# Editing a nanobody against a Bacteroidales acyltransferase

Target, an acyltransferase from Bacteroidales (possibly a single domain of it): MVIQKQSLKTAVEGIFIGKDVWIGAQCSILKGAKINNGAVIGAQSLVNKEIPSYAVAFGTPAEVKSYRK

Starting binder, a nanobody (VHH) of 116 residues: EVQLVESGGGLVQAGGSLGLSCSASGLTSPVIRDGWYRQAPGKQREFVARIFFDGLTNYADTVKGRFTISRDNAKNTVYLQMNSLKPEDTAVYYCSSFTFGMEEYWGQGTLVTVSS

Folding the sequences together gives this model.
Amino acid sequence: MVIQKQSLKTAVEGIFIGKDVWIGAQCSILKGAKINNGAVIGAQSLVNKEIPSYAVAFGTPAEVKSYRK
Amino acid sequence: EVQLVESGGGLVQAGGSLGLSCSASGLTSPVIRDGWYRQAPGKQREFVARIFFDGLTNYADTVKGRFTISRDNAKNTVYLQMNSLKPEDTAVYYCSSFTFGMEEYWGQGTLVTVSS
């Protein structure tokens, strides 16, 4: 299982990934995803919507389960 | 197999200090967060402290300023330093780990008794 840190803001057609985002292995990040700063995504999740800052989210589709702050 | 083993529990007088540790073995995924919870007799288990892989911490209001959580990533060990202990802190303390693989593990608990 590989933890990946996203240290810079990335915007690709229909996808936004903020700073300090951590994404578990084998996630699917689909058009419409907005993963805000400091969020953590569990492995094998599907992200197709906005994940708030500092949220811990996972599942298919990913849902917010808790907050880090 | 994944095992979390708490140690450091015991009897201590009010105002004293006690350090707990939780050693994890057999983990197959990196940890998102570790935590300490406690359960006093006749009460529901309650959150005490939490630490994330990047060092961010949260504490229950009842322990802020008295308890400190920390983690040694190389040893997969989480610590809880408890200072200025009160009889109300008497409980079985449990550690837990939640991983990027979406699994939650719990230890068996260690008893802390604070006498007045």

Residues are numbered sequentially along each chain, without an antibody numbering scheme. All structures and binding effects are computed, and none has been tested by experiment.

The site spans target loops and strands. From the binder's CDR1, Ser29, Pro30 and Ile32 touch target Met1, Ile3 and Val40, respectively. CDR2 gathers around target Arg68, which forms a salt bridge with binder Asp54, while CDR3 reaches target Trp22, Val40, Ala43 and Phe58.

Each variant is built from and compared with the reference, the best design so far. All edits are in the binder.

## 1. Pro30Asp, Arg33Leu and Asn58Phe

All told, this variant is predicted to bind more weakly, and it is set aside. In the reference, CDR1 Pro30 rests on target Ile3, Arg33 grazes target Ser66, and CDR2 Asn58 hydrogen-bonds to the backbone of target Arg68. Phenylalanine's side chain cannot make that bond, but the variant has no reliable pose, and no single edit can be blamed.

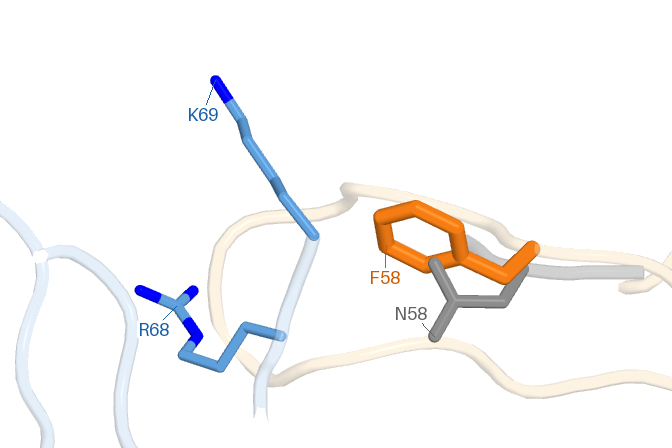
Asn58Phe, overlaid on the reference pose near target Arg68 and Lys69, with the old side chain gray, the new one orange and target residues blue. The close-ups each come from a single predicted structure, whose polar contacts are dashed; the text goes by what most predictions agree on, which may be fewer bonds.

## 2. Leu56Ile

According to the model, Leu56Ile likely has little effect on binding, so leucine stays. Either isomer at this CDR2 position lies against target Tyr54, Arg68 and Lys69, whose ring and long carbon chains offer nonpolar surface. Binder Ser29 loses its contact with target Met1 at no evident cost.

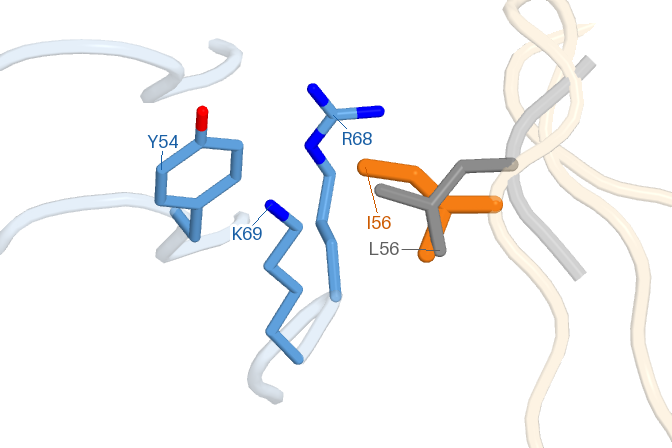
Leu56Ile beside target Tyr54, Arg68 and Lys69.

## 3. Leu56Ala

With Leu56Ala, the binder's predicted affinity falls, and the edit is dropped. The model cannot place this variant with confidence. A methyl group is probably too short to cover target Tyr54, Arg68 and Lys69 as leucine does.

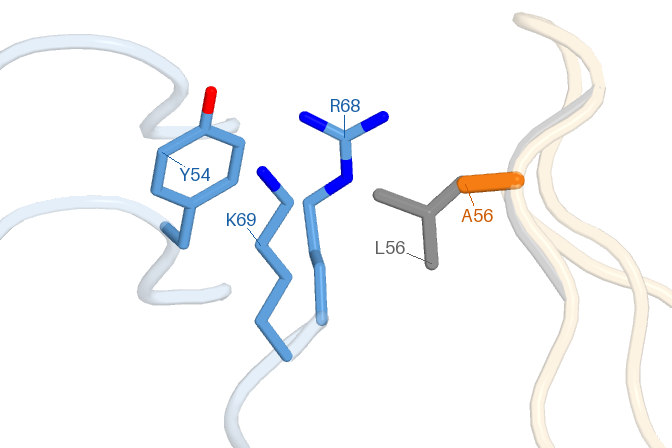
Leu56Ala, overlaid on the reference pose near target Tyr54, Arg68 and Lys69.

## 4. Phe100Leu

In the Phe100Leu variant, the modeled hold on the target is weaker, so phenylalanine stays. This CDR3 residue sets its ring against target Ile3, Trp22 and Val40 and makes a backbone-to-backbone hydrogen bond with target Ala43. Leucine yields no dependable pose, which suggests that hydrophobicity is insufficient without the ring's size and shape.

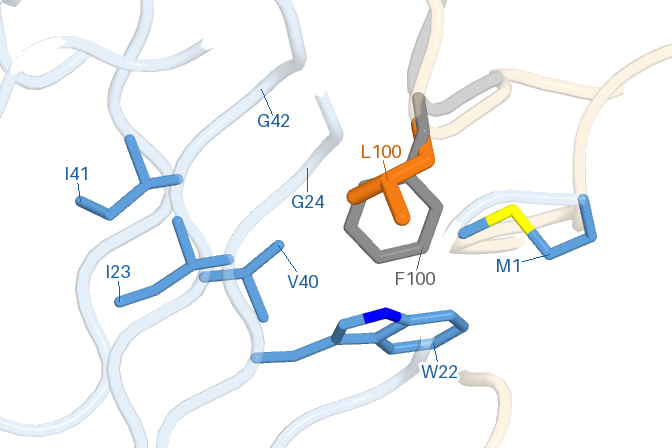
Phe100Leu among target residues including Trp22, Gly24 and Val40.

## 5. Ser29Ala, Phe52Thr and Leu56Gly

Set against the reference, this variant is expected to bind less tightly, and it is discarded. Its pose is uncertain. The edits shrink side chains that touch target Met1 (Ser29), Arg68 (Phe52), and Tyr54, Arg68 and Lys69 (Leu56). Lost packing is a plausible cause, though the effects cannot be separated.

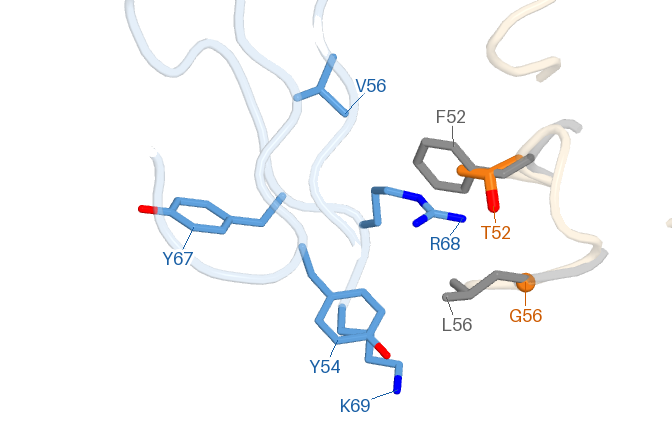
Leu56Gly and Phe52Thr, overlaid on the reference pose near target Tyr54, Val56, Arg68 and Lys69.

## 6. Phe52Tyr

Overall, the Phe52Tyr variant is predicted to bind about as well as the reference, which is retained. Both rings at this CDR2 position lie against target Arg68, a common pairing of aromatic and arginine side chains. The added hydroxyl finds no new partner.

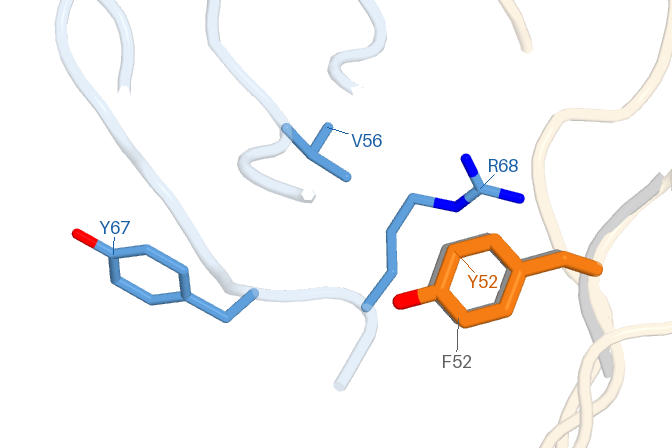
Phe52Tyr near target Val56, Tyr67 and Arg68.

## 7. Phe53Met

The model indicates that Phe53Met likely enhances binding, and this variant becomes the reference. The CDR2 residue touches target Trp22 and Val40 both before and after, so the contacts alone do not explain the gain. Flexible methionine may fit this hydrophobic surface more closely than a rigid ring.

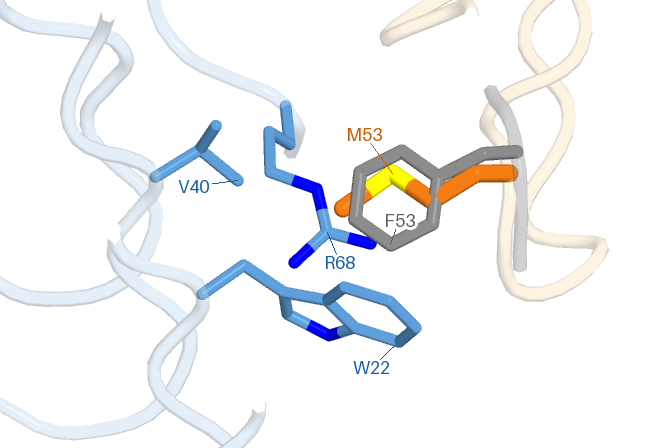
Phe53Met near target Trp22, Val40 and Arg68.

## 8. Ile32Tyr

When Ile32Tyr is introduced, predicted affinity falls sharply, and the edit is rejected. In CDR1, Ile32 meets target Val40, one branched hydrocarbon against another. The tyrosine variant has no trustworthy pose; its long ring and polar tip may be hard to accommodate here.

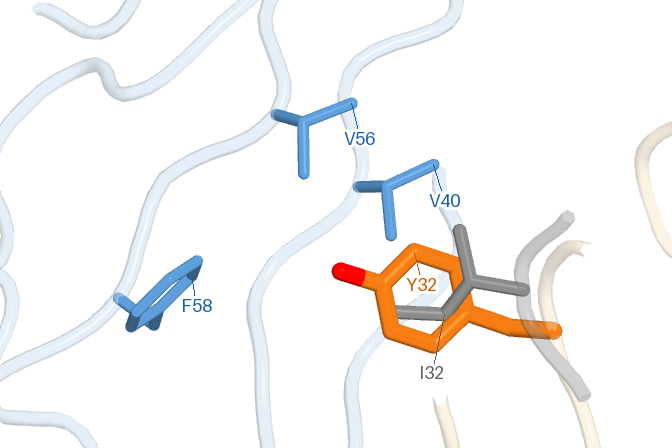
Ile32Tyr near target Val40, Val56 and Phe58.

## 9. Arg33Gln, Asn58Met and Phe100Leu

In this variant, the computed hold on the target is much weaker, and the reference stands. No clear pose emerges. The edits alter a marginal contact with target Ser66, remove the amide that bonds to the target Arg68 backbone, and take the ring from target Trp22 and Val40. Phe100Leu, unfavorable alone in variant 4, probably contributes.

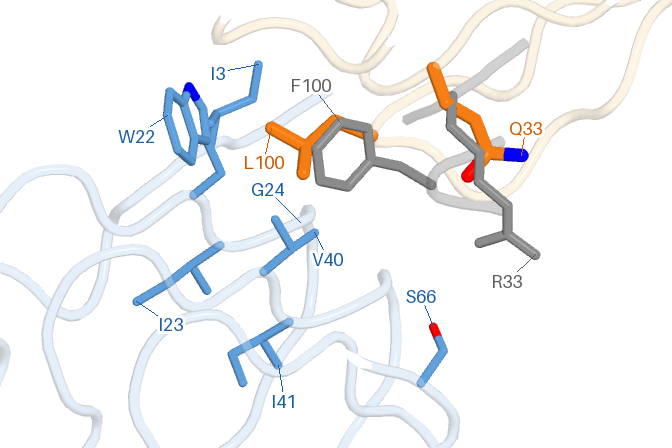
Phe100Leu and Arg33Gln, with target residues including Ile3, Trp22, Val40 and Ser66.

## 10. Pro30Tyr

Compared with the reference, the Pro30Tyr variant is expected to bind more weakly, so proline stays. Tyrosine still touches target Ile3, leaving the loss unexplained by contacts. Proline's restricted backbone may help to shape CDR1.

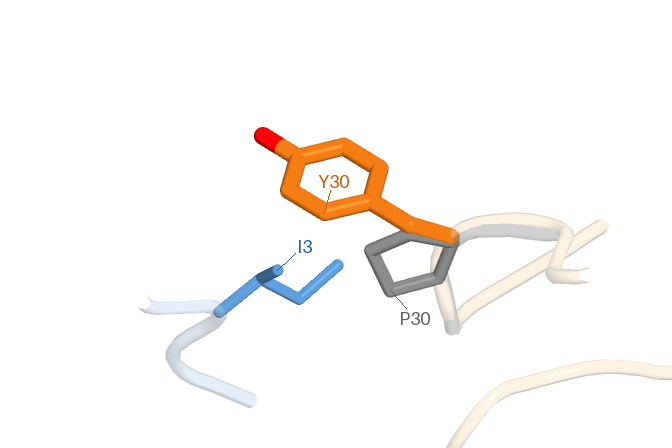
Pro30Tyr beside target Ile3.

## 11. Phe52Tyr, Gly101Tyr and Met102Trp

Taken together, these edits are predicted to strengthen binding, and all three enter the reference. Tyr52 keeps the contact with target Arg68. In CDR3, Gly101 only brushes target Met1 and Ala43, whereas Tyr101 lies against target Ala43 and Gln44. Trp102 keeps methionine's contact with target Phe58 and also reaches target Lys65. Either larger CDR3 side chain could account for the gain.

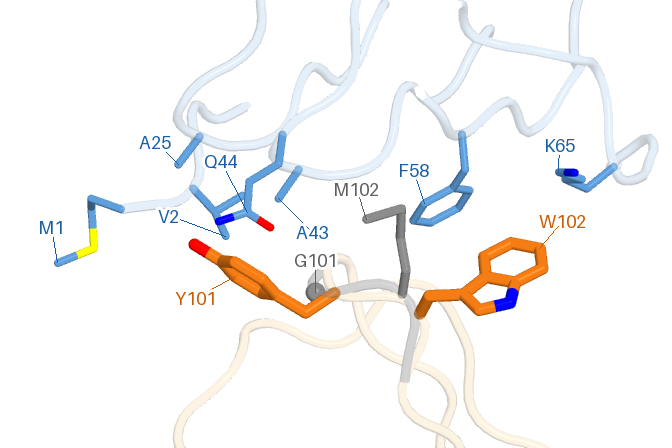
Gly101Tyr and Met102Trp, with target residues including Ala43, Gln44, Phe58 and Lys65.

## 12. Phe100Tyr

By the model's estimate, Phe100Tyr greatly diminishes binding, and it is not kept. Phe100 now sits against target Trp22, Gly24 and Val40, still bonded through its backbone to target Ala43. Adding a hydroxyl leaves the pose unresolved. Together with the leucine result, this suggests a snug, nonpolar space matched to phenylalanine.

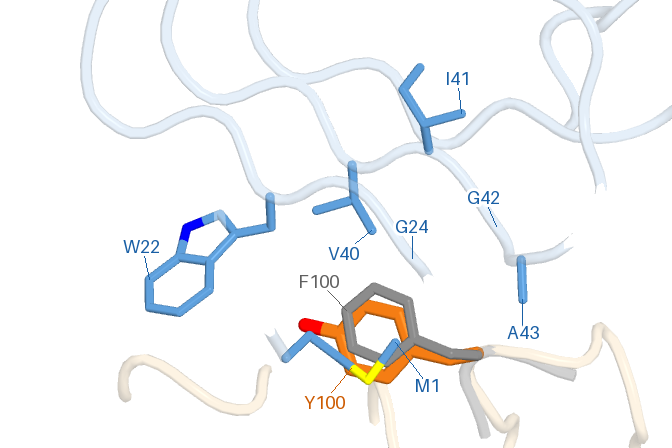
Phe100Tyr among target residues including Trp22, Gly24, Val40 and Ala43.

## 13. Leu56Arg

With Leu56Arg, predicted affinity drops steeply, and leucine remains. The variant cannot be placed reliably. It exchanges a compact nonpolar group for a positive charge beside target Arg68 and Lys69, so repulsion may compound a loss of packing.

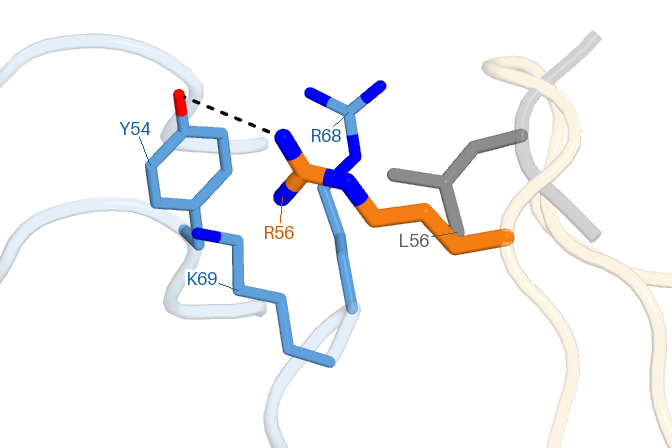
Leu56Arg near target Tyr54, Arg68 and Lys69.

## 14. Leu56Gly

In the Leu56Gly variant, the modeled grip is far weaker, and the edit is discarded. Glycine keeps no stable contact with the target, abandoning Tyr54, Arg68 and Lys69. Binder Asn58 also loses its hydrogen bond to the target Arg68 backbone, so leucine appears to help position its neighbor.

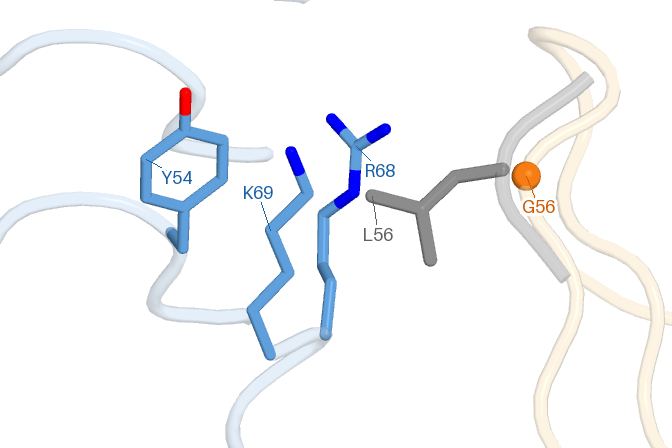
Leu56Gly near target Tyr54, Arg68 and Lys69.

## 15. Trp102Met

Relative to the reference, the Trp102Met variant is predicted to bind more tightly, and it becomes the new reference. The restored methionine keeps the contact with target Phe58 and gives up target Lys65, so reaching more residues need not help. It may simply fit Phe58 better.

This reversal also clarifies variant 11. Tryptophan is dispensable and Phe52Tyr was about neutral alone, leaving Gly101Tyr as the likeliest source of that gain.

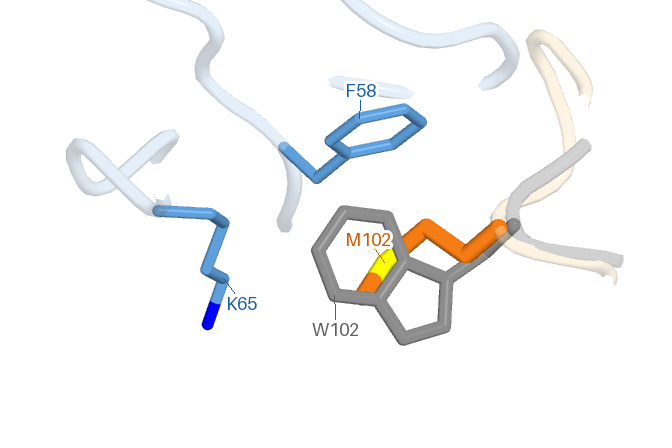
Trp102Met near target Phe58 and Lys65.

## 16. Leu56Arg

On this reference, the Leu56Arg variant is again predicted to bind far more weakly, and it is set aside. Leucine's packing against target Tyr54, Arg68 and Lys69 gives way to an uncertain pose. The repeat suggests a local mismatch that persists with either residue at binder position 102.

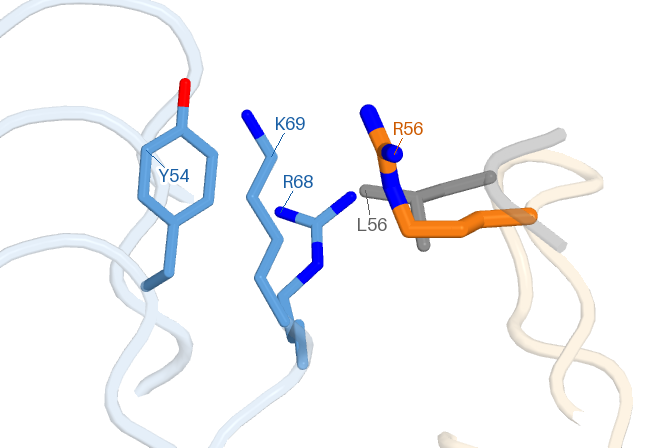
Leu56Arg beside target Tyr54, Arg68 and Lys69.

## 17. Pro30Tyr, Arg33Tyr and Leu56Gln

The model suggests that these edits greatly diminish binding, and none is kept. In the reference, Pro30 touches target Met1 and Arg33 skims target Val56 and Ser66; neither tyrosine maintains contact with the target. Gln56 hydrogen-bonds to target Arg68, including its backbone, and still lies against Arg68 and Lys69, but loses target Tyr54. This variant alone cannot apportion the loss.

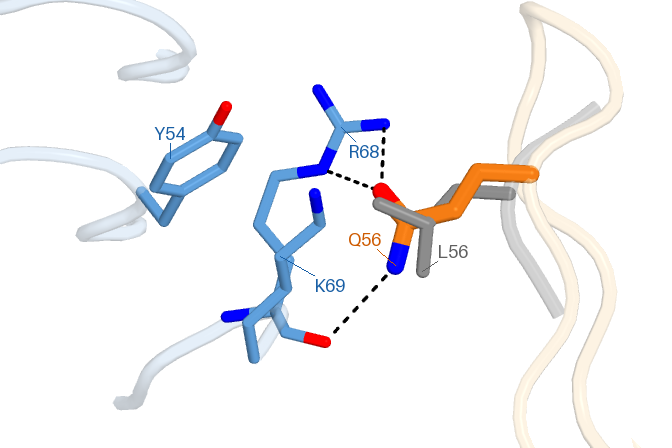
Leu56Gln near target Tyr54, Arg68 and Lys69.

## 18. Ile32Thr

When the binder carries Ile32Thr, its computed affinity falls steeply, so isoleucine stays. Ile32 now touches both target Val40 and Phe58. Threonine keeps the branching but is smaller and polar, and gives no convincing pose. Since tyrosine also fares poorly, the position seems to need a medium-sized, nonpolar side chain.

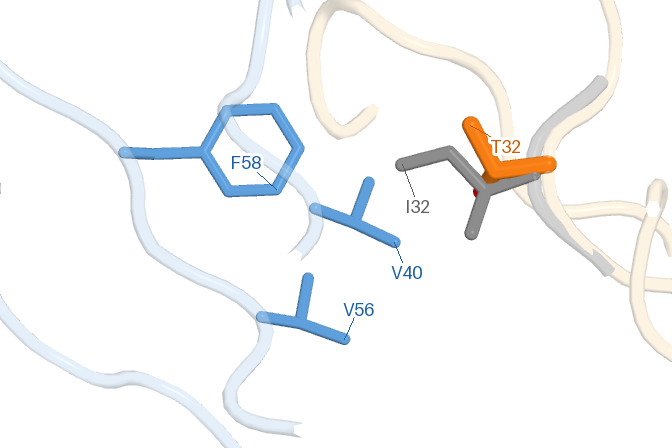
Ile32Thr, overlaid on the reference pose near target Val40, Val56 and Phe58.

## 19. Leu56Gln

In the Leu56Gln variant, the predicted hold on the target is weaker, and the reference stands. Glutamine again hydrogen-bonds to target Arg68 and touches Lys69 while losing Tyr54. Binder Phe100 also loses contact with target Trp22. The new bonds apparently do not repay the lost packing. The larger drop in variant 17 suggests that its CDR1 edits add a cost of their own.

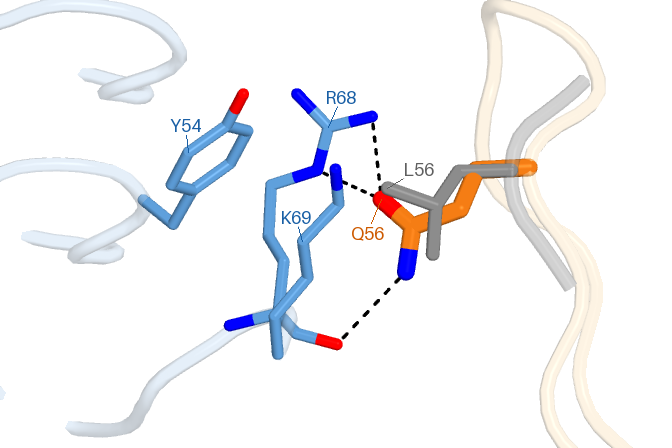
Leu56Gln beside target Tyr54, Arg68 and Lys69.

## The final design

The best design is variant 15, which differs from the start by Phe52Tyr, Phe53Met and Gly101Tyr. It is predicted to bind far more strongly than the starting nanobody, with moderate confidence in the modeled interface.

Final sequence: EVQLVESGGGLVQAGGSLGLSCSASGLTSPVIRDGWYRQAPGKQREFVARIYMDGLTNYADTVKGRFTISRDNAKNTVYLQMNSLKPEDTAVYYCSSFTFYMEEYWGQGTLVTVSS

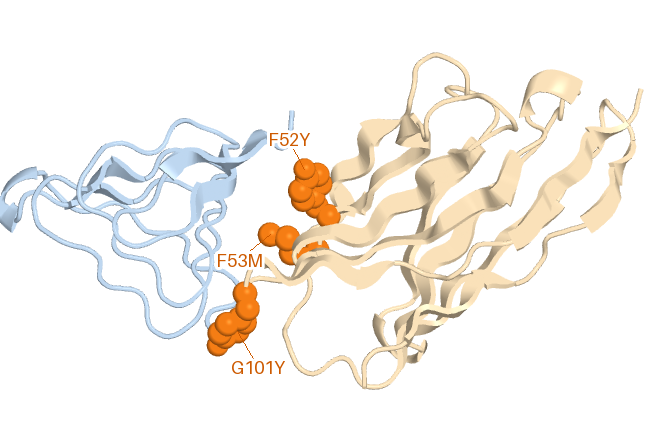
The final complex, with the target pale blue, the binder pale orange and side chains that differ from the start shown as orange spheres.

## What this target wants from a binder

The predictions favor closely fitted nonpolar side chains around target Trp22, Val40 and Phe58: phenylalanine at binder position 100, isoleucine at 32, and methionine at 53 and 102. Tyrosine at 101 appears useful for covering target Ala43 and Gln44, and proline is preferred to tyrosine at 30.

Around target Arg68, they favor leucine or isoleucine at binder position 56, where either also reaches target Tyr54 and Lys69, and accept phenylalanine or tyrosine at 52. The binder's Asp54 salt bridge and Asn58 hydrogen bond to Arg68, and its Phe98 contact with target Phe58, appear in both the starting and final models, although none of these residues is edited alone.

The predictions argue against small, polar or positively charged residues at binder position 56, tyrosine or threonine at 32, leucine or tyrosine at 100, and tryptophan at 102. On this surface, an added contact or hydrogen bond seems a poor exchange for a well-fitted hydrophobic side chain.